# Side-chain swaps in a minibinder against ribosomal protein uL23

Our target was the large ribosomal subunit protein uL23 from Katanobacteria.

Target sequence: MPKLTKSIYNLITTEKTTRIKDGQNKYTFLTNRSLSVAKAKKEIEEAFKVDVENVHAIIMPGRKKRIGRTNNYTRLPASKKVVVKLKAGQKIDIAKKVPTASEKKEDAKND

Starting binder sequence: SNLMTMTELMSRVIDRLEDRGFDEDRVMEVAFEVLVDYAEEVAGPGNEDQGAIKFTEEQLDEFERLVLAELQS

The predicted pose of the binder on its target:
């Protein structure tokens, strides 16, 4: 069971990422904001025993959260997503976990 | 020249599309997937630190059009 406990938190499995996986062999990971592309490539290659062809890191803004009933907003912390493309014929085989209601509630909860 | 960061680009597009009535969660998901390809076009393939990429107002408008098209497909 591949996992990474330091800098890569989880594999993002949504309906969209499943479609991309099927057509482009790309996988999206939620990572520590400080993780560099070079380190991400190495950690993924070592953890999952795959050859990574391309890595892109994207810093996503945090969700907006309204302060009370005012027009003032604060943002939750930004997150980093890393999209990897594997060499043709390689796949990351993580035991499929059905996204749980609690996990979705924690990630999607906002104001 | 008015250049913006990737984070600002995302925030502005998300705000614009939310104002048009799209769900924030769906907008963020779709915009992320579109941005993966769009940032590669702007900066070139395989860039290590895409957080340093800067975008113009024209690129913001183009990115928004791409995201909107995907939301409506």
């Amino acid at each position: 069971m591949p996992k990474l406990t330091k800098s890569i938190y989880n594999l993002i499995t949504t309906e969209k990422t499943t479609r991309i996986k099927d057509g482009q062999n790309k996988y999206t990971f939620l990572t520590n904001r400080s993780l560099s592309v070079a380190k991400a490539k190495k950690e993924i290659e070592e953890a999952f025993k795959v050859d990574v062809e391309n890595v892109h890191a994207i810093i996503m803004p945090g969700r907006k959260k309204r302060i009370g009933r005012t027009n003032n907003y604060t943002r939750l912390p930004a997150s980093k997503k890393v999209v990897v493309k594997l060499k043709a014929g390689q796949k990351i085989d993580i035991a499929k976990k059905v996204p749980t209601a609690s996990e979705k509630k924690e990630d999607a909860k906002n104001d | 020249s008015n250049l913006m960061t990737m984070t600002e680009l995302m925030s502005r597009v998300i705000d614009r599309l939310e104002d048009r009535g799209f769900d924030e969660d769906r907008v963020m998901e779709v915009a992320f997937e579109v941005l993966v390809d769009y940032a590669e076009e702007v900066a070139g393939p395989g860039n290590e630190d895409q957080g340093a990429i800067k975008f113009t107002e024209e690129q913001l408008d183009e990115f928004e059009r791409l995201v909107l098209a995907e939301l409506q497909s």

Every structure and binding effect here was predicted by a model, and none was measured in an experiment.

## 1. S11D

We began with S11D, in the binder's first helix, and predicted affinity fell. Ser11 had only grazed the target's Pro61 and Arg75, and with aspartate the binder could not be placed reliably. You might have expected an acid to suit a nearby arginine, but perhaps a charge beside the proline ring lost too much contact with water. The starting sequence remained our baseline.

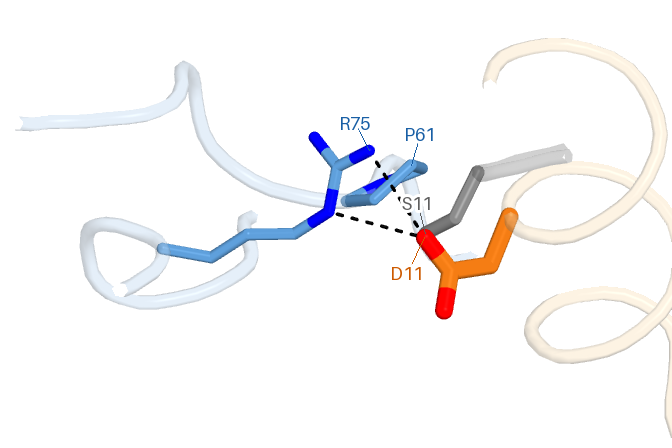
S11D beside target Pro61 and Arg75, with the old side chain gray, the new one orange and target residues blue. Each close-up shows one of several predicted models, with close polar atoms joined by dashes; the discussion ignores those that don't recur across predictions.

## 2. E70H

With E70H, in the third helix, predicted affinity was about the same. Binder Glu70 had formed a salt bridge with target Lys16, which histidine hardly reached, and the binder's Arg26 now sat near that lysine, positive against positive. Neither change seemed to cost much, and we kept the baseline.

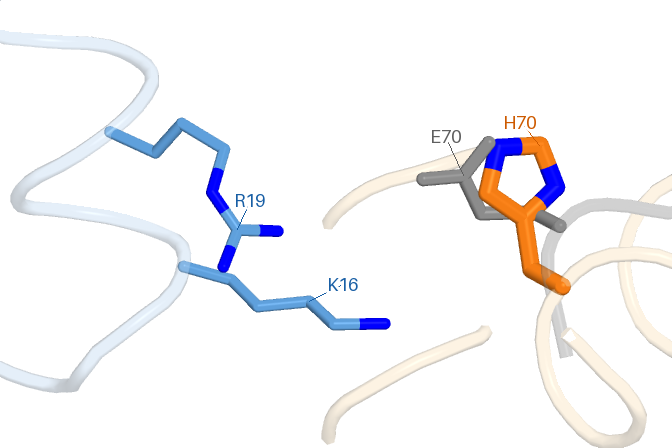
E70H with target Lys16 and Arg19.

## 3. E29L and E48S

This design paired E29L in the second helix with E48S in the following loop, and predicted affinity held steady. Binder position 29 skimmed target Thr14 either way. Binder Glu48 had brushed target Val37, while serine also brushed Val55, His56 and Ala57. Such faint contacts apparently added little, and neither swap was kept.

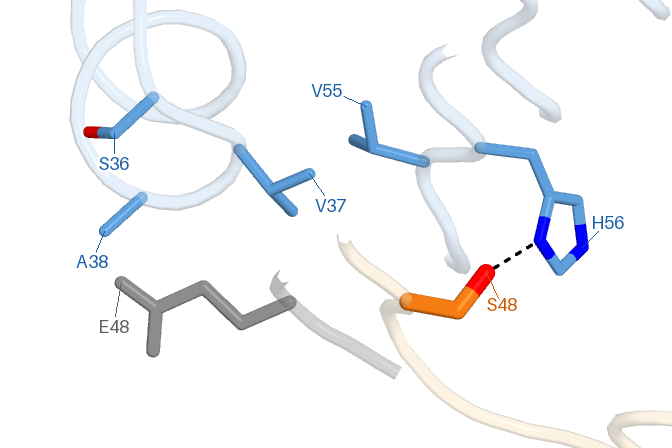
E48S with target Ser36, Val37, Ala38, Val55 and His56.

## 4. M28I and E70Q

Combining M28I in the second helix with E70Q gave a design predicted to bind more weakly. Binder Met28 had rested against target Arg63, and binder Glu70 had paired with target Lys16, but the new complex was too uncertain to read. Since position 70 had tolerated histidine, the shorter, branched isoleucine was the likelier culprit, though it was never tried alone. The baseline stood.

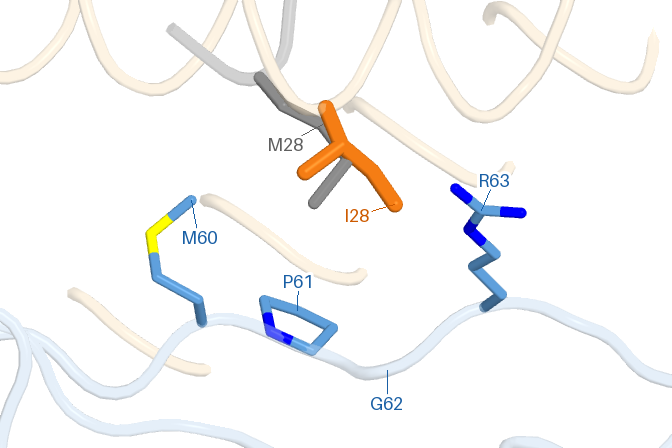
M28I with target Met60, Pro61, Gly62 and Arg63.

## 5. E70D

E70D left predicted affinity essentially unchanged. Aspartate kept the charge on a shorter arm, and the salt bridge to target Lys16 faded to a glancing contact. Once again that bridge looked dispensable. We stayed with glutamate.

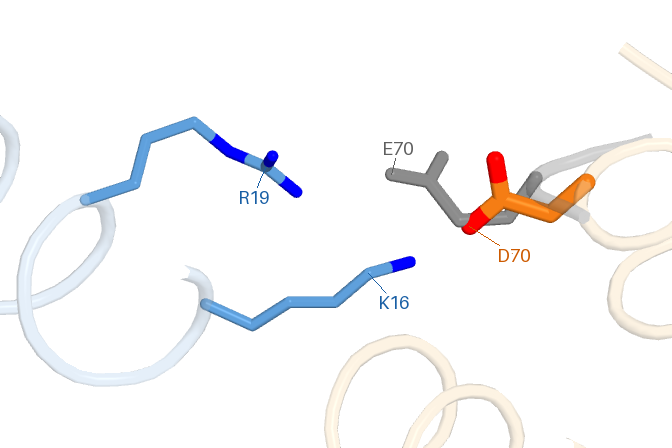
E70D with target Lys16 and Arg19.

## 6. E48H

Back in the loop came E48H, and predicted affinity rose. Where glutamate had merely grazed target Val37, histidine lay against target His56, and its backbone hydrogen-bonded to the backbones of target Val55 and Ala57. Its binder neighbours joined in: Asn47 packed against target Val55, and Asp49 met target Val37 and formed a salt bridge with Lys80.

How could a side chain create backbone bonds? Plausibly, by settling on His56 it held the loop alongside the target's strand. This design became the baseline.

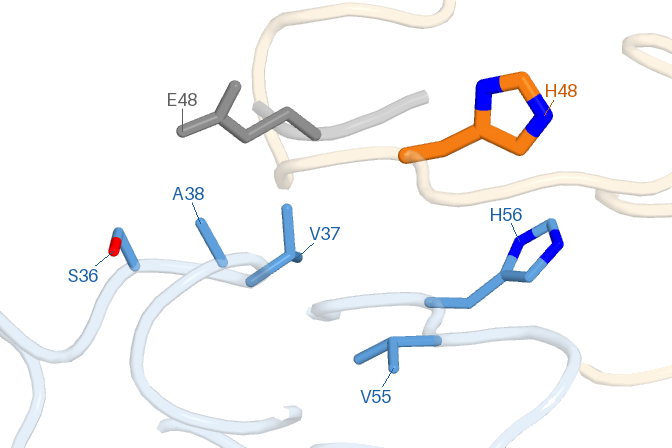
E48H with target Ser36, Val37, Ala38, Val55 and His56.

## 7. E29Q

E29Q made no real difference to predicted affinity. The glutamate's light touch on target Thr14 gave way to no lasting contact, suggesting that this position lay at the fringe of the interface. The swap was set aside.

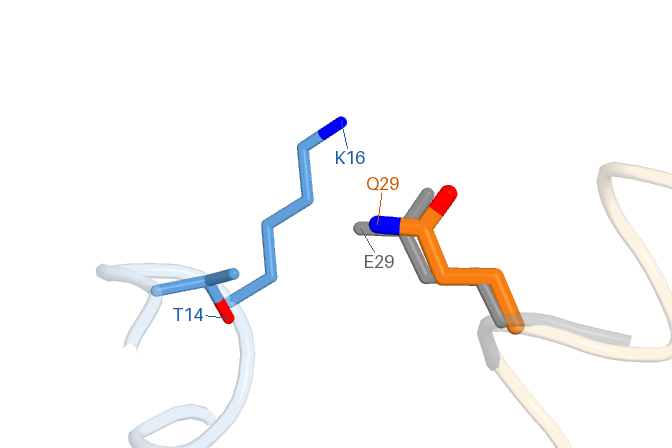
E29Q with target Thr14 and Lys16.

## 8. G46Y

With the loop swap G46Y, the binder was predicted to bind more weakly. Gly46 had made a backbone hydrogen bond to target Asn54, whereas tyrosine only skimmed target His56. Two residues along, binder His48 lost its packing and its backbone bonds to the strand. Glycine allows bends that other residues resist, so tyrosine may have reshaped the loop. We kept glycine.

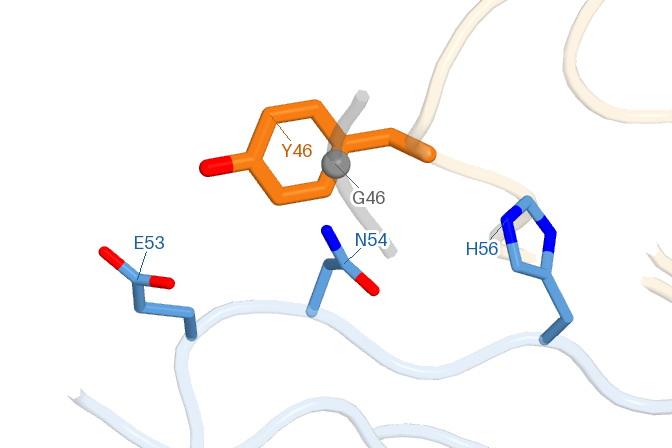
G46Y with target Glu53, Asn54 and His56.

## 9. E40D and E70K

Next came E40D in the second helix together with E70K, and predicted affinity stayed level. Binder Asp40 preserved the glutamate's salt bridge to target Lys26 and added a hydrogen bond to His56. Binder Glu70, by now hardly touching target Lys16, became a lysine with no stable partner. The effects may have been small or may have cancelled, and neither swap went forward.

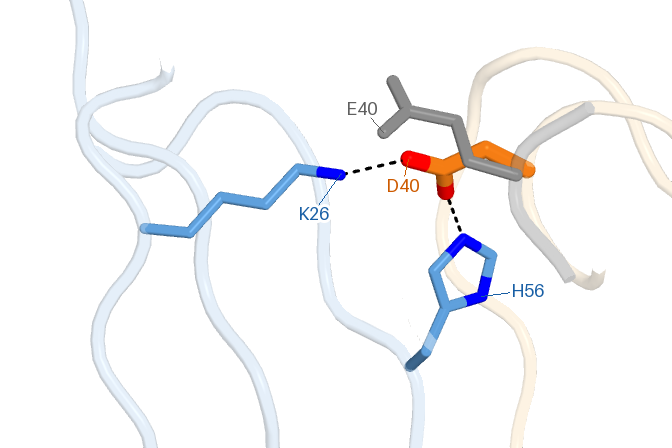
E40D with target Lys26 and His56.

## 10. E24K and V36Y

When E24K and V36Y entered the second helix together, predicted affinity fell sharply. Binder Glu24 had lain against target Arg63 and hydrogen-bonded to the backbone of Lys64, while binder Val36 had packed against target Val83. No trustworthy arrangement emerged afterwards. Lysine might have been repelled by its positive neighbours, or tyrosine might have overfilled the valine's space; we could not separate the two. Both were dropped.

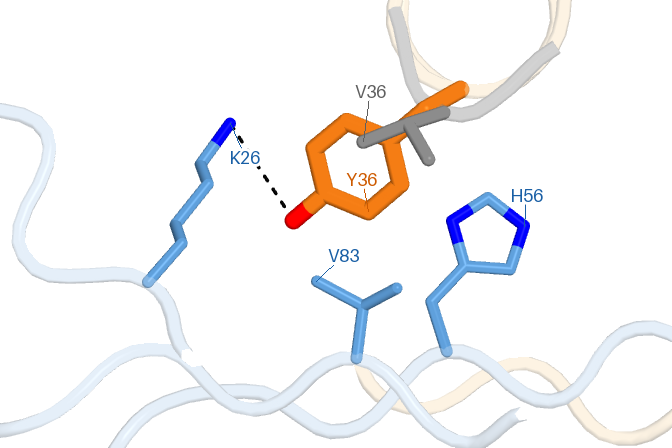
V36Y with target Lys26, His56 and Val83.

## 11. M6T and S11A

The design carrying M6T and S11A, both in the first helix, was predicted to bind more tightly. Threonine gave up most of methionine's contact with target Ile58, while alanine settled onto target Pro61, which serine had only brushed. A methyl group suits proline's nonpolar ring, a reading consistent with the earlier aspartate result. Still, neither swap was isolated, and both entered the baseline.

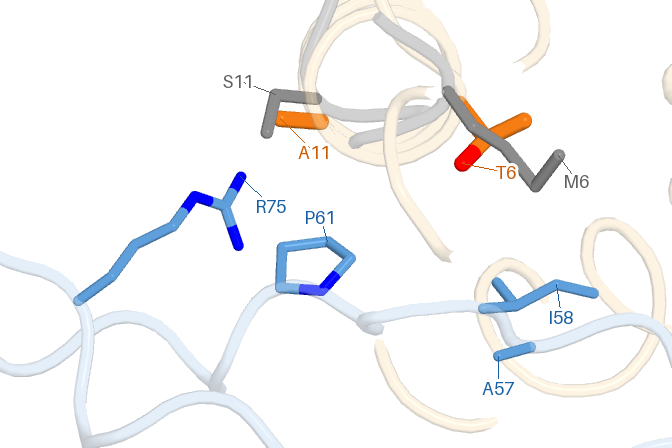
M6T and S11A with target Ala57, Ile58, Pro61 and Arg75.

## 12. E24Q

Predicted affinity rose with E24Q. Glutamine retained the packing on target Arg63 and the hydrogen bond to the Lys64 backbone, and it also packed against Lys64. Notice that we removed a negative charge beside two positive residues. Glutamate had no salt bridge there in the baseline, so fit and hydrogen bonding probably mattered more than charge. Gln24 was carried forward.

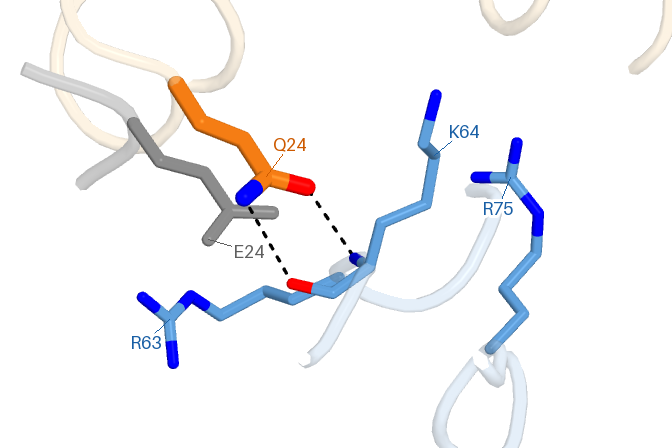
E24Q with target Arg63, Lys64 and Arg75.

## 13. H48I and Q50D

Two loop swaps, H48I and Q50D, produced a binder predicted to bind more tightly. Isoleucine maintained the backbone bonds to target Val55 and Ala57 and the packing on His56, so those contacts needed no ring. Binder Gln50 had lain against target Ile59 and hydrogen-bonded to Lys80; aspartate packed against Ala57, Ile59 and Lys80 and formed a salt bridge with that lysine.

Around them, binder Asn47 gained packing on target Asn54, while binder Gly46 lost its bond to it. The binder also lost Asp49's bridge to target Lys80 and Ile53's packing on target His56. The gain may have come from this whole rearrangement, and both swaps joined the baseline.

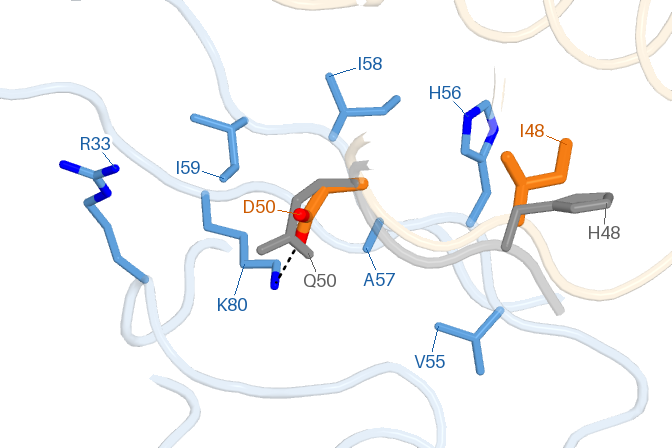
H48I and Q50D with target Arg33, Val55 through Ile59, and Lys80.

## 14. G46S and I48D

With G46S and I48D in the same loop, predicted affinity fell steeply. Binder Gly46 had grazed target Asn54 and Val55, and serine made a backbone hydrogen bond to His56. Binder Asp49 gained a bond to the backbone of target Val37. Binder Asp48 kept the strand pairing but no longer packed against target His56.

So added hydrogen bonds were no guarantee. Putting a charge in place of a nonpolar contact, losing glycine's flexibility, or both could have outweighed them. The baseline stood.

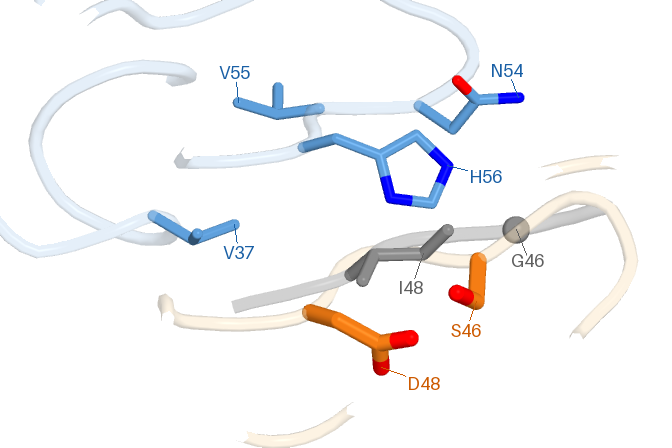
I48D and G46S with target Val37, Asn54, Val55 and His56.

## 15. D37E

After D37E, in the second helix, predicted affinity was much as before. Aspartate had scarcely reached the target's Gln24, and the longer glutamate found no consistent partner. We retained aspartate.

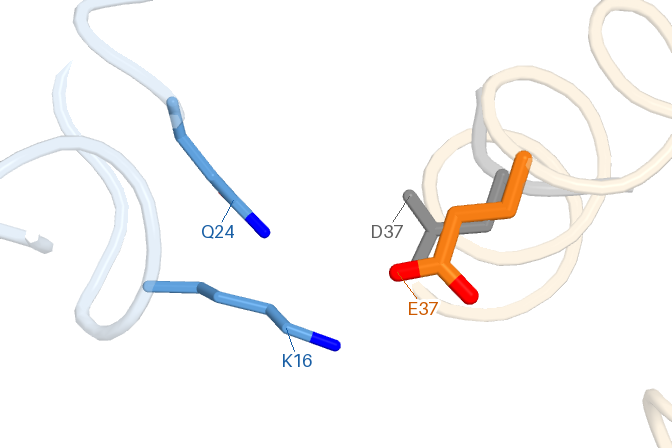
D37E with target Lys16 and Gln24.

## 16. D49E

The loop swap D49E left predicted affinity about where it was. Glutamate kept aspartate's packing on target Val37, added packing on Ser36 and hydrogen-bonded to the Val37 backbone. The contacts did not explain the flat result, and the swap was not adopted.

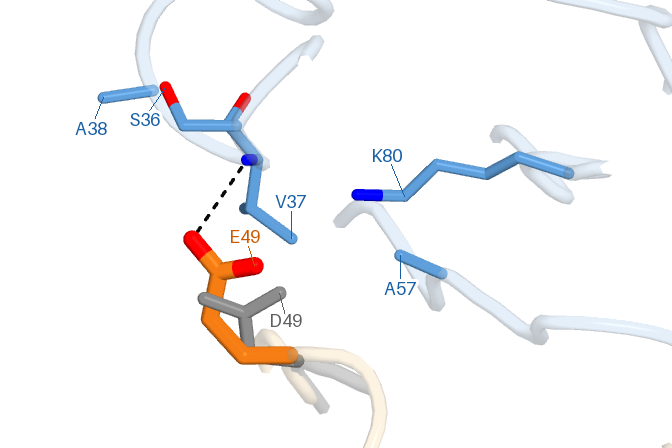
D49E with target Ser36, Val37, Ala38, Ala57 and Lys80.

## What the predictions favored

The best binder was design 13, carrying M6T, S11A, E24Q, E48I and Q50D relative to the start. It was predicted to bind far more tightly than the starting design, with a confidently modelled interface.

Final binder sequence: SNLMTTTELMARVIDRLEDRGFDQDRVMEVAFEVLVDYAEEVAGPGNIDDGAIKFTEEQLDEFERLVLAELQS

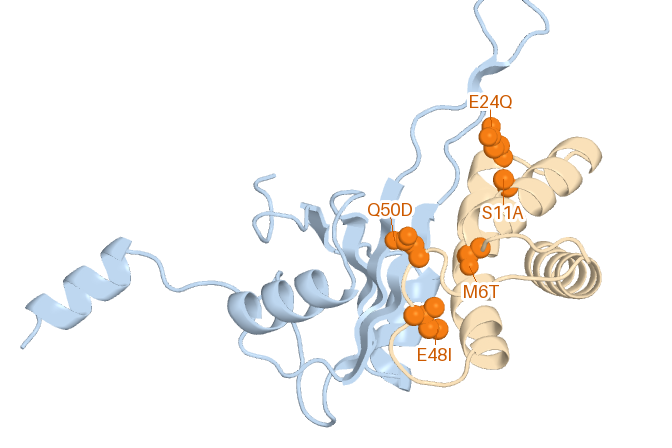
The final complex, with the target pale blue, the binder pale orange and side chains that differ from the start as orange spheres.

So what did this target want? First, the predictions favored a binder loop paired backbone to backbone with target Val55 and Ala57. That went with histidine or isoleucine at binder position 48, packed against target His56, along with glycine at 46 and, in the best design, aspartate at 50 facing target Lys80.

Second, the favored design covered the target's nonpolar surface. Binder Thr7, Met10 and the small Ala11 met target Pro61, while binder Met28, Phe32, Leu35 and Val36 covered target Met60, Ile58 and Val83. Around these, binder Asp15 paired with target Lys64 and Arg75, binder Asp25 with target Arg63, and binder Glu40 with target Lys26. Most of these positions were never varied, so their roles rested on modelled contacts. At binder position 24, neutral glutamine was preferred to glutamate.

Finally, the predictions argued against aspartate at binder position 11 and tyrosine at 46, and against three combinations: M28I with E70Q and, especially, E24K with V36Y and G46S with I48D. Swaps at 29, 37, 49 and 70 offered little. Overall, they favored a closely paired loop and snug nonpolar packing, with acids placed where they could reach a positive partner.